Study questions: a nanobody on a nucleotidyltransferase domain

The target is a nucleotidyltransferase domain-containing protein from Trichlorobacter, and the sequence shown may be only one domain of it. The binder is a nanobody of 119 residues. Everything here is computed, not measured: each effect reported rests on how a structure prediction model scores the interface. Whether any of these designs binds in reality is unknown.

Target sequence: MVTQEIRDIVIRLVDAVSTKGVHVDKALLYGSFATGKQTVDSDLDIAIISSDFGRDRFNEGKMLMQLAWRIDARLHPVPVSADSYKNDTWVPLIHEIREHGVEVA

Starting design: QVQLAETGGGLVQPGGARTLSCAASESNFNFSAMGWYRQAPGKPRELVAEILRQGRIRYGDSLKGRFTISRDNAANTVNLQMNNLAPEDTALYYCNAARLKDLELERYWGQGTQVTVSS

Predicted structure:
Amino acid sequence: MVTQEIRDIVIRLVDAVSTKGVHVDKALLYGSFATGKQTVDSDLDIAIISSDFGRDRFNEGKMLMQLAWRIDARLHPVPVSADSYKNDTWVPLIHEIREHGVEVA
Amino acid sequence: QVQLAETGGGLVQPGGARTLSCAASESNFNFSAMGWYRQAPGKPRELVAEILRQGRIRYGDSLKGRFTISRDNAANTVNLQMNNLAPEDTALYYCNAARLKDLELERYWGQGTQVTVSS
């Protein structure tokens, strides 16, 4: 079960991203925190799904990381375009997010 | 200073319905999350429902299907429609709102409104 602490961290990130003018469609926790295999050293892997992503992945990722570091050092956000999330199901990362991700925002 | 005011509590018969409403004093602020928690005597406070600015809703595990949350961002209000009420729903219901300030969530709580389900 995802704790309220983790949900609040994600809410902070999503709102900060929205303040930058990005419409967040959903946010999914994946990786060890989604499967319950987290340790004290585990990253908080968060996929941010948006129709505004996909045009400049480097700067999109940079913006997410800059916000994430100011919120919680464990955050490892990934920008995912809405189109890629829907259609790129063969891509290993997208497959993991869709199959094991926990929607938290 | 944000203040939250709950209304709509009271005595209701089993199987009945109630709508709780919560209004925030600060009309020009869009909260990151608004929602409802409840606490019955001798039990820990639990989530009833939460609705995020983006519209995503989360309900407490035991409450799904009977309760519906909605918010009006222009009016800074959040409502909880409760249907098919049972004695186990008797509790003090608290409004909660969260806003992002300097990348931190500030959470505000109302005083609570009592809902009592009895025959």
């Amino acid at each position: 079960m995802v704790t309220q602490e983790i949900r609040d961290i994600v809410i902070r990130l999503v709102d900060a991203v929205s303040t930058k003018g990005v419409h967040v469609d959903k946010a999914l926790l994946y990786g060890s925190f989604a499967t319950g295999k987290q340790t004290v050293d585990s990253d908080l892997d968060i996929a941010i799904i948006s129709s505004d992503f996909g045009r400049d992945r480097f700067n999109e990722g940079k913006m997410l990381m800059q916000l994430a570091w100011r919120i919680d050092a464990r955050l490892h956000p990934v920008p995912v375009s809405a189109d890629s999330y829907k259609n790129d199901t063969w891509v290993p990362l997208i497959h993991e997010i869709r199959e094991h991700g926990v929607e938290v925002a | 200073q944000v203040q939250l005011a709950e209304t709509g509590g009271g005595l209701v018969q089993p199987g009945g319905a109630r709508t709780l409403s919560c209004a925030a004093s600060e009309s020009n602020f869009n909260f990151s999350a608004m929602g409802w928690y409840r606490q019955a005597p001798g039990k820990p406070r639990e989530l009833v429902a939460e609705i995020l600015r983006q519209g995503r809703i989360r309900y407490g595990d035991s409450l799904k299907g009977r309760f519906t949350i909605s918010r009006d961002n222009a009016a800074n209000t959040v409502n909880l429609q409760m249907n098919n009420l049972a004695p186990e729903d008797t509790a003090l219901y608290y409004c909660n709102a969260a806003r992002l300030k300097d990348l931190e969530l500030e959470r505000y709580w109302g005083q609570g409104t009592q809902v009592t389900v009895s025959s």

Residues are numbered sequentially along each chain, so the nanobody numbers do not follow an antibody scheme. In its modelled pose, the starting design sits on a largely helical face of the target, next to the strand residues Glu103 and Ala105. The binder's first loop contributes Ser32, which hydrogen-bonds to target Asp15. From the second loop, Leu52 rests against Ile11 and Ala105, Arg53 forms a salt bridge with Asp15, Gln54 reaches Val14 and Asp15, Arg56 pairs with Glu103, and Arg58 lies by Gln4 and Arg7. In the third loop, Leu100, Leu103 and Leu105 cover the helical surface around Arg12, while Glu104 pairs with Arg12 and Arg107 with Asp8.

Each question below changes the running best, which at first is the starting design. Try to guess the outcome before reading the answer.

1. Q: Binder Gln54, in the second loop, packs against target Val14 and hydrogen-bonds to Asp15. What does the mutation Gln54Leu do? A: The modelled interface improves, and this variant becomes the running best. Leu54 gives up both old contacts and packs against target Val24 instead. A likely reason is that a greasy side chain suits Val24, while Asp15 still has other polar partners in the binder.

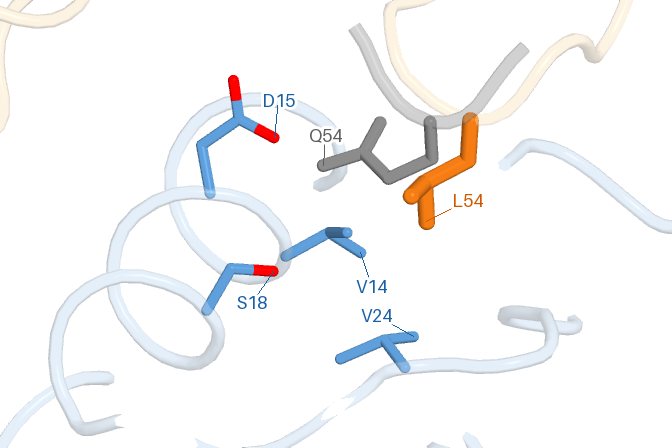
Close-up of Gln54Leu, with the old side chain in gray, the new one in orange, and target residues Val14, Asp15, Ser18 and Val24 in blue. The close-ups each come from a single predicted structure, whose polar contacts are dashed; the description keeps to bonds found in a majority of the models.

2. Q: Binder Arg56 lies against Glu103 and Ala105 of the target, forms a salt bridge with Glu103, and hydrogen-bonds through its side chain to that residue's backbone. What follows from Arg56Phe? A: The variant is strongly disfavored by the calculation, and the running best stands. Phe56 packs against Val24, Asp25 and Ala105. Elsewhere, Leu52 loses its contact with Ala105, and Arg58 its hydrogen bond to Gln4. Phenylalanine has no side-chain group to replace arginine's hydrogen bond at Glu103, which probably matters here.

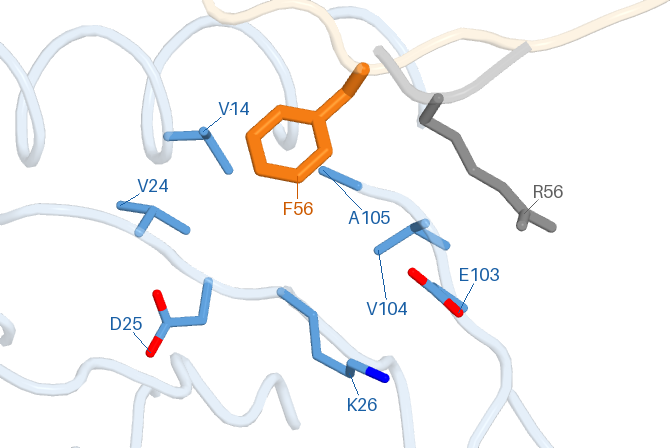
Close-up of Arg56Phe, with target residues Val14, Val24, Asp25, Lys26, Glu103, Val104 and Ala105.

3. Q: Binder Leu54 now packs against target Val24. How does the acidic mutation Leu54Glu fare? A: It is far inferior by the score, so Leu54 stays. The model no longer places the binder with confidence, which leaves no new contacts to interpret. The probable trouble is a negative charge set beside greasy Val24, with acidic Asp15 also close by.

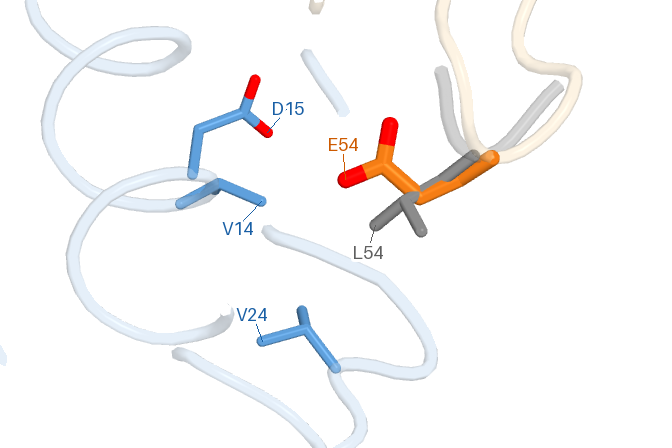
Close-up of Leu54Glu, the variant laid onto the earlier design's pose, with target residues Val14, Asp15 and Val24.

4. Q: Binder Asp102, in the third loop, has no steady contact with the target. Does it matter if its charge is reversed by Asp102Arg? A: It matters a great deal: the variant is predicted to bind much worse and is not carried forward. Again the model finds no placement it trusts. The contacts do not explain this, since the old residue had none to lose. One tentative thought is that extra positive charge is unwelcome near the target's Arg12 and Arg70, which the neighboring loop residues touch.

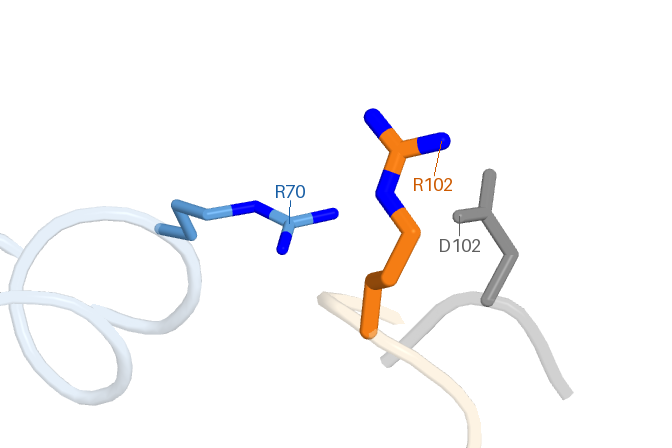
Close-up of Asp102Arg, the variant laid onto the earlier design's pose, with target residue Arg70.

5. Q: Binder Leu105 packs against Asp8, Ile11 and Arg12 on the target's helical face. Can another greasy side chain, brought in by Leu105Met, take over? A: Not according to the model. The modelled interface deteriorates sharply, the pose becomes uncertain, and the running best is unchanged. Greasiness alone seems not to be enough; perhaps methionine's longer, more flexible chain fills this spot less well than leucine.

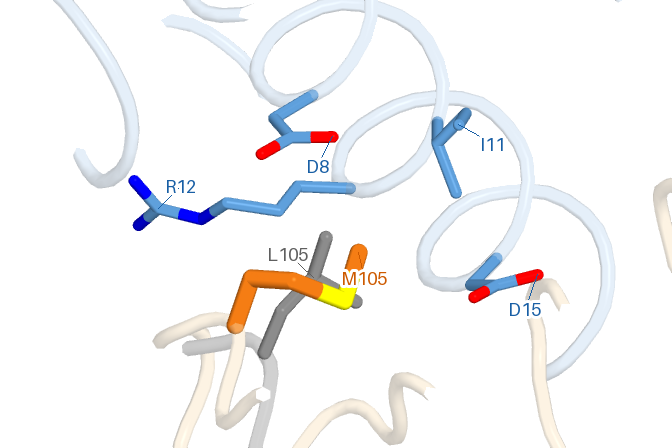
Close-up of Leu105Met, with target residues Asp8, Ile11, Arg12 and Asp15.

6. Q: Binder Leu52, in the second loop, packs against target Ile11 and Ala105. What happens with Leu52Asn, a polar side chain of similar size? A: The calculation disfavors it heavily, and Leu52 is kept. No reliable pose emerges from the model. Asparagine is a poor match for greasy neighbors such as Ile11 and Ala105, and that mismatch is the likely cause.

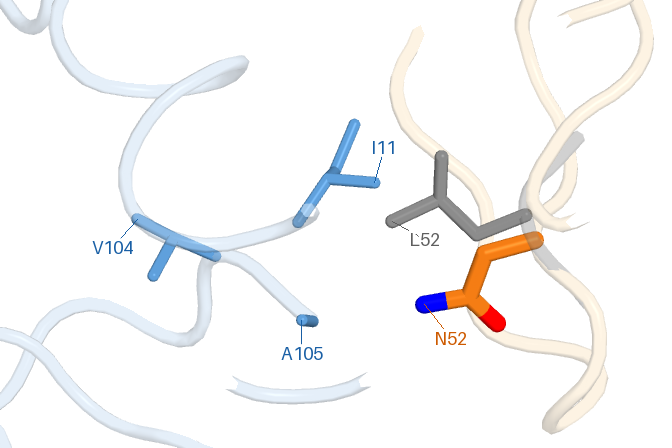
Close-up of Leu52Asn, with target residues Ile11, Val104 and Ala105.

7. Q: Back at binder Leu105, against target Asp8, Ile11 and Arg12, would a polar ring do better? The mutation is Leu105His. A: By the score, this variant is much inferior, and leucine remains. The binder's placement is once more too uncertain to read. Histidine is more polar than leucine, so it presumably gives up greasy packing against Ile11.

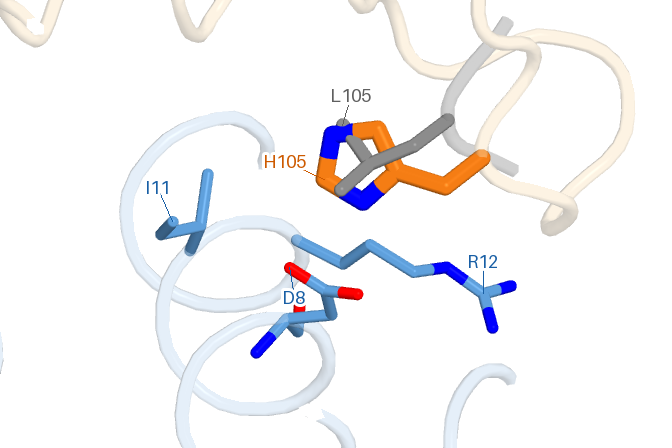
Close-up of Leu105His, with target residues Asp8, Ile11 and Arg12.

8. Q: Binder Glu50, at the edge of the second loop, makes only a glancing contact with target Gln4. Is Glu50Leu harmless? A: Far from it: predicted binding is much worse, and the mutation is dropped. The model cannot settle on a pose. So slight a contact does not account for so large a drop. Losing a negative charge in the neighborhood of target Arg7 may contribute, but that is only a guess.

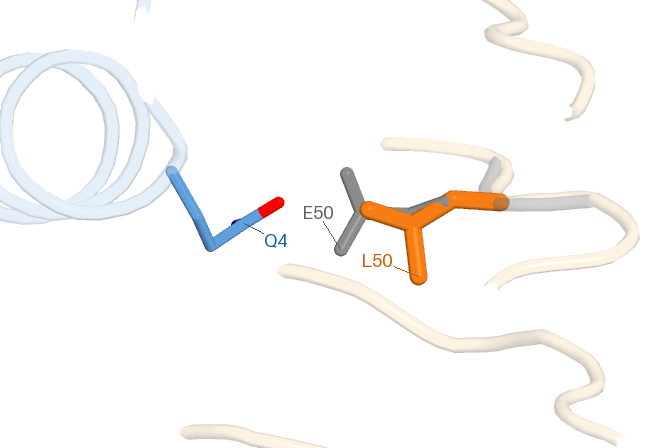
Close-up of Glu50Leu, the variant laid onto the earlier design's pose, with target residue Gln4.

9. Q: Binder Leu103 packs against target Arg70 and Ile71, and its backbone hydrogen-bonds to Arg12. Does a large aromatic side chain, from Leu103Trp, gain from the extra surface? A: The modelled interface deteriorates badly, and the running best holds its place. Yet Trp103 keeps the backbone hydrogen bond and touches more of the target: Ala16, Leu67, Arg70 and Ile71. Binder Leu100, meanwhile, loses its contact with Ala16. The bulk of tryptophan probably crowds this part of the loop, so more contacts need not mean a better score.

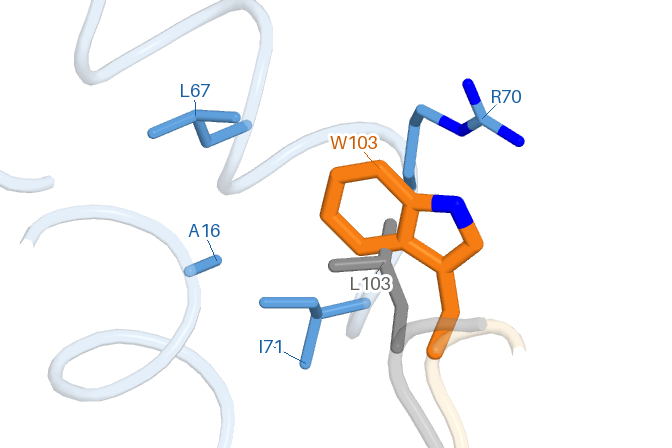
Close-up of Leu103Trp, with target residues Ala16, Leu67, Arg70 and Ile71.

10. Q: Binder Arg107, late in the third loop, forms a salt bridge with target Asp8. What if the charge is removed by Arg107Asn? A: The variant is predicted to bind far worse, and Arg107 is retained. Asn107 hydrogen-bonds to target Arg70 instead, and the binder as a whole sits differently. Asparagine carries no charge to pair with Asp8, and this loss plausibly helps unsettle the original pose.

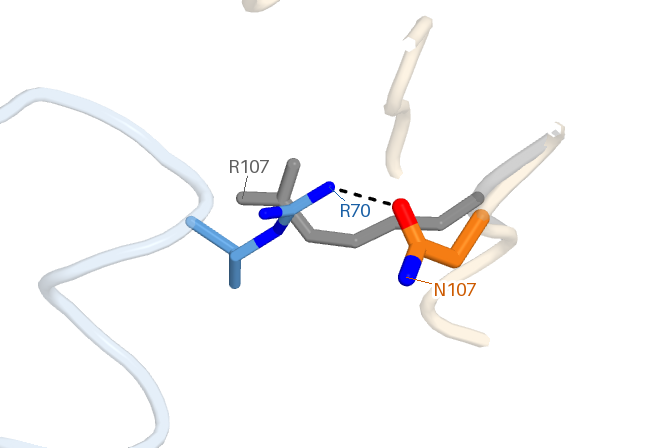
Close-up of Arg107Asn, the old binder laid onto the new pose, with target residue Arg70.

11. Q: Binder Leu105 has both an acid, Asp8, and a base, Arg12, among its target neighbors, along with Ile11. Could a positive charge from Leu105Arg find a partner? A: The calculation disfavors it by a wide margin, and leucine stays once more. No dependable pose results, so no pairing with Asp8 can be claimed. A charged side chain is probably ill suited to the spot where leucine packs against Ile11, with Arg12 adding a like charge.

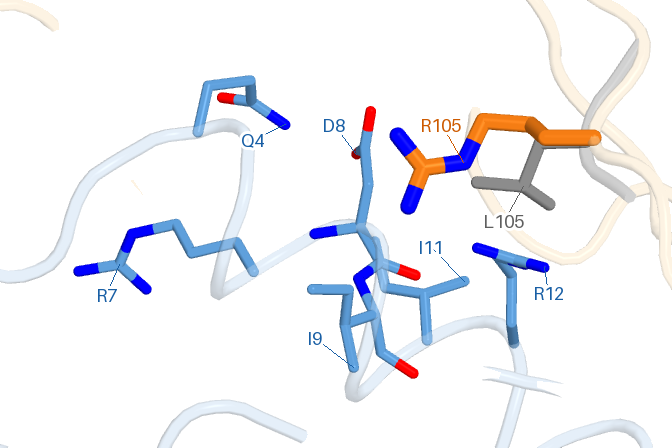
Close-up of Leu105Arg, the variant laid onto the earlier design's pose, with target residues Gln4, Arg7, Asp8, Ile9, Ile11 and Arg12.

12. Q: Binder Arg58, in the second loop, hydrogen-bonds to target Gln4 but also packs against Arg7, a residue of like charge. How does Arg58Tyr score? A: It is superior by the score and becomes the running best. Tyr58 packs against Val2, Arg7 and Val104, and its side chain hydrogen-bonds to the backbone of Val104. Around it, binder Tyr37 gains a hydrogen bond to Gln4, Glu50 a salt bridge with Arg7, and Arg56 a contact with Val104, though Arg56 loses its salt bridge with Glu103. Removing the like charge beside Arg7 is a likely source of the gain.

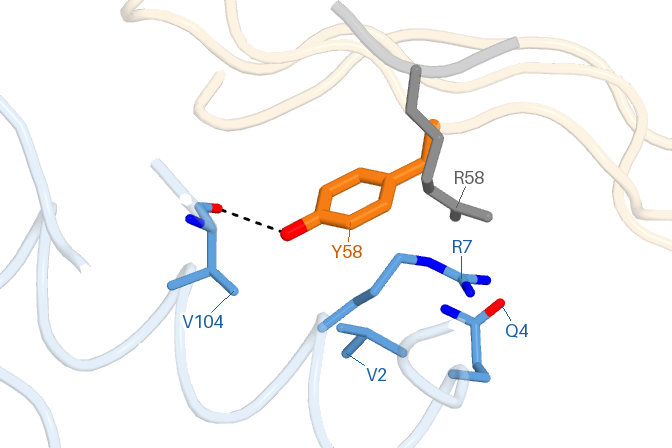
Close-up of Arg58Tyr, with target residues Val2, Gln4, Arg7 and Val104.

13. Q: In the new running best, binder Arg56 packs against Glu103, Val104 and Ala105, and its side chain still hydrogen-bonds to the backbone of Glu103. What does Arg56Pro do? A: The modelled interface becomes much worse, and the mutation is not kept. Pro56 still packs against Val104 and Ala105, and Leu54 adds a contact with Ala105. As with phenylalanine at this position, proline's side chain cannot form the hydrogen bond to Glu103, which probably weighs against it.

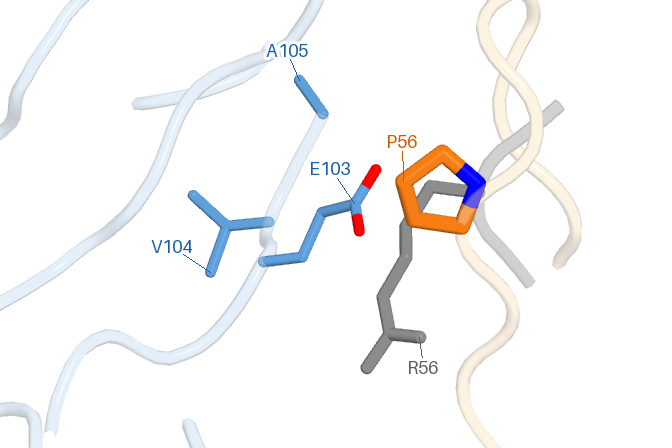
Close-up of Arg56Pro, with target residues Glu103, Val104 and Ala105.

14. Q: Binder Ser32, in the first loop, hydrogen-bonds to target Asp15. Is Ser32Asn, a larger polar side chain, an acceptable swap? A: By the score it is far inferior, and serine remains. Asn32 keeps the hydrogen bond and also packs against Ile11. Binder Tyr37 gains a hydrogen bond to Arg7, and Asp61 a contact with Met1. Against that, Arg53 loses its hydrogen bond to Ser18, Leu100 its contact with Ala16, and Leu103 its contact with Arg70. The added size may be what disturbs these neighbors.

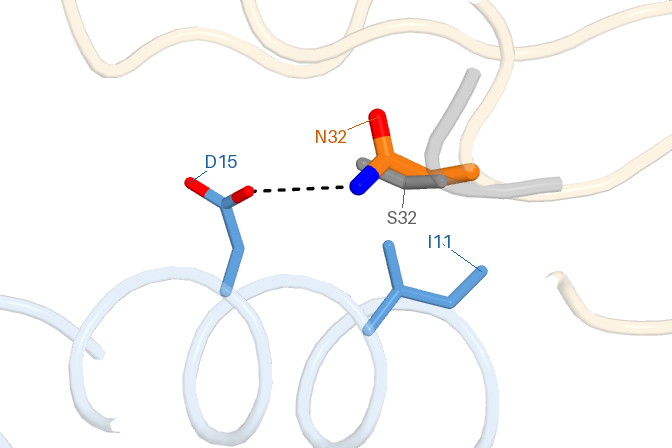
Close-up of Ser32Asn, with target residues Ile11 and Asp15.

15. Q: Leucine and isoleucine are equal in size and similarly greasy. Can Leu105Ile hold the binder's contacts with target Asp8, Ile11 and Arg12? A: The variant is predicted to bind worse, by a plain margin, and the running best is unchanged. Ile105 does touch the same three residues, but binder Leu103 loses its contact with Ile71. The different branching of isoleucine may fit less well here.

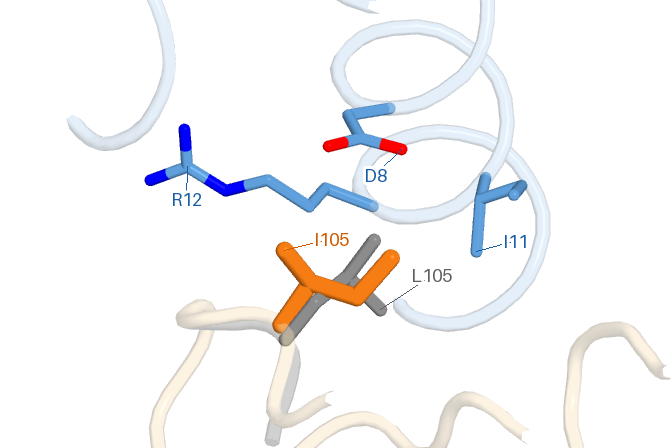
Close-up of Leu105Ile, with target residues Asp8, Ile11 and Arg12.

16. Q: Binder Glu104, in the third loop, forms a salt bridge with target Arg12. What is the cost of neutralizing it with Glu104Gln? A: Almost none: the score is about level, and the running best keeps its glutamate. Gln104 makes only a slight contact with Arg12. The salt bridge is lost without a clear penalty, so the calculation seems to give this charge pair little weight.

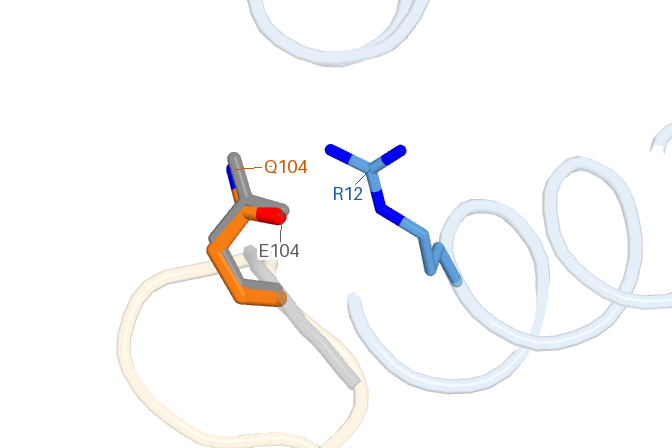
Close-up of Glu104Gln, with target residue Arg12.

The overall best design is therefore the starting nanobody with Gln54Leu and Arg58Tyr. It ranks far better than the start by the score, and its modelled interface is a confident one.

Final design: QVQLAETGGGLVQPGGARTLSCAASESNFNFSAMGWYRQAPGKPRELVAEILRLGRIYYGDSLKGRFTISRDNAANTVNLQMNNLAPEDTALYYCNAARLKDLELERYWGQGTQVTVSS

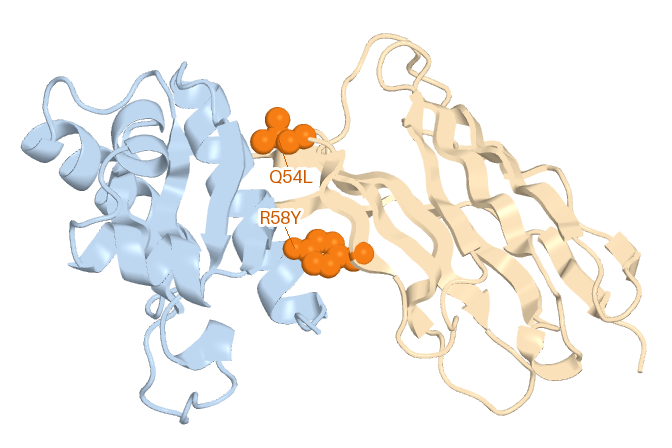
The whole final complex, with the target in pale blue, the binder in pale orange, and the side chains that differ from the start shown as orange spheres.

What this target wants from a binder

The predictions favor a greasy core ringed by well-placed polar groups. In the binder, leucine is the best choice tried at position 105, against Asp8, Ile11 and Arg12: methionine, histidine and arginine all score much worse, and even isoleucine loses ground. Leucine is also favored at 52, against Ile11 and Ala105, where asparagine fails in the model, and at 103, where tryptophan makes more contacts but scores far lower. At 54, facing Val24, leucine outscores glutamine, and glutamate does badly.

Around this core, the predictions favor arginine at 56, where its side chain can hydrogen-bond to the backbone of Glu103, and arginine at 107, opposite Asp8. Tyrosine is preferred to arginine at 58, beside Val2, Arg7 and Val104. A small serine suits position 32, next to Asp15. Glutamate at 50 is worth keeping, and in the final model it pairs with Arg7. Aspartate at 102 is also better left alone, although its contacts do not say why. Position 104 looks tolerant, since glutamine scores about as well as glutamate. Arg53 and Leu100 make contacts in the final model, but no mutation tests them.

What the predictions advise against is polar or charged side chains in the leucine positions, extra bulk at 32 and 103, and positive charge at 58 beside Arg7. They also warn against judging a mutation by its number of contacts alone.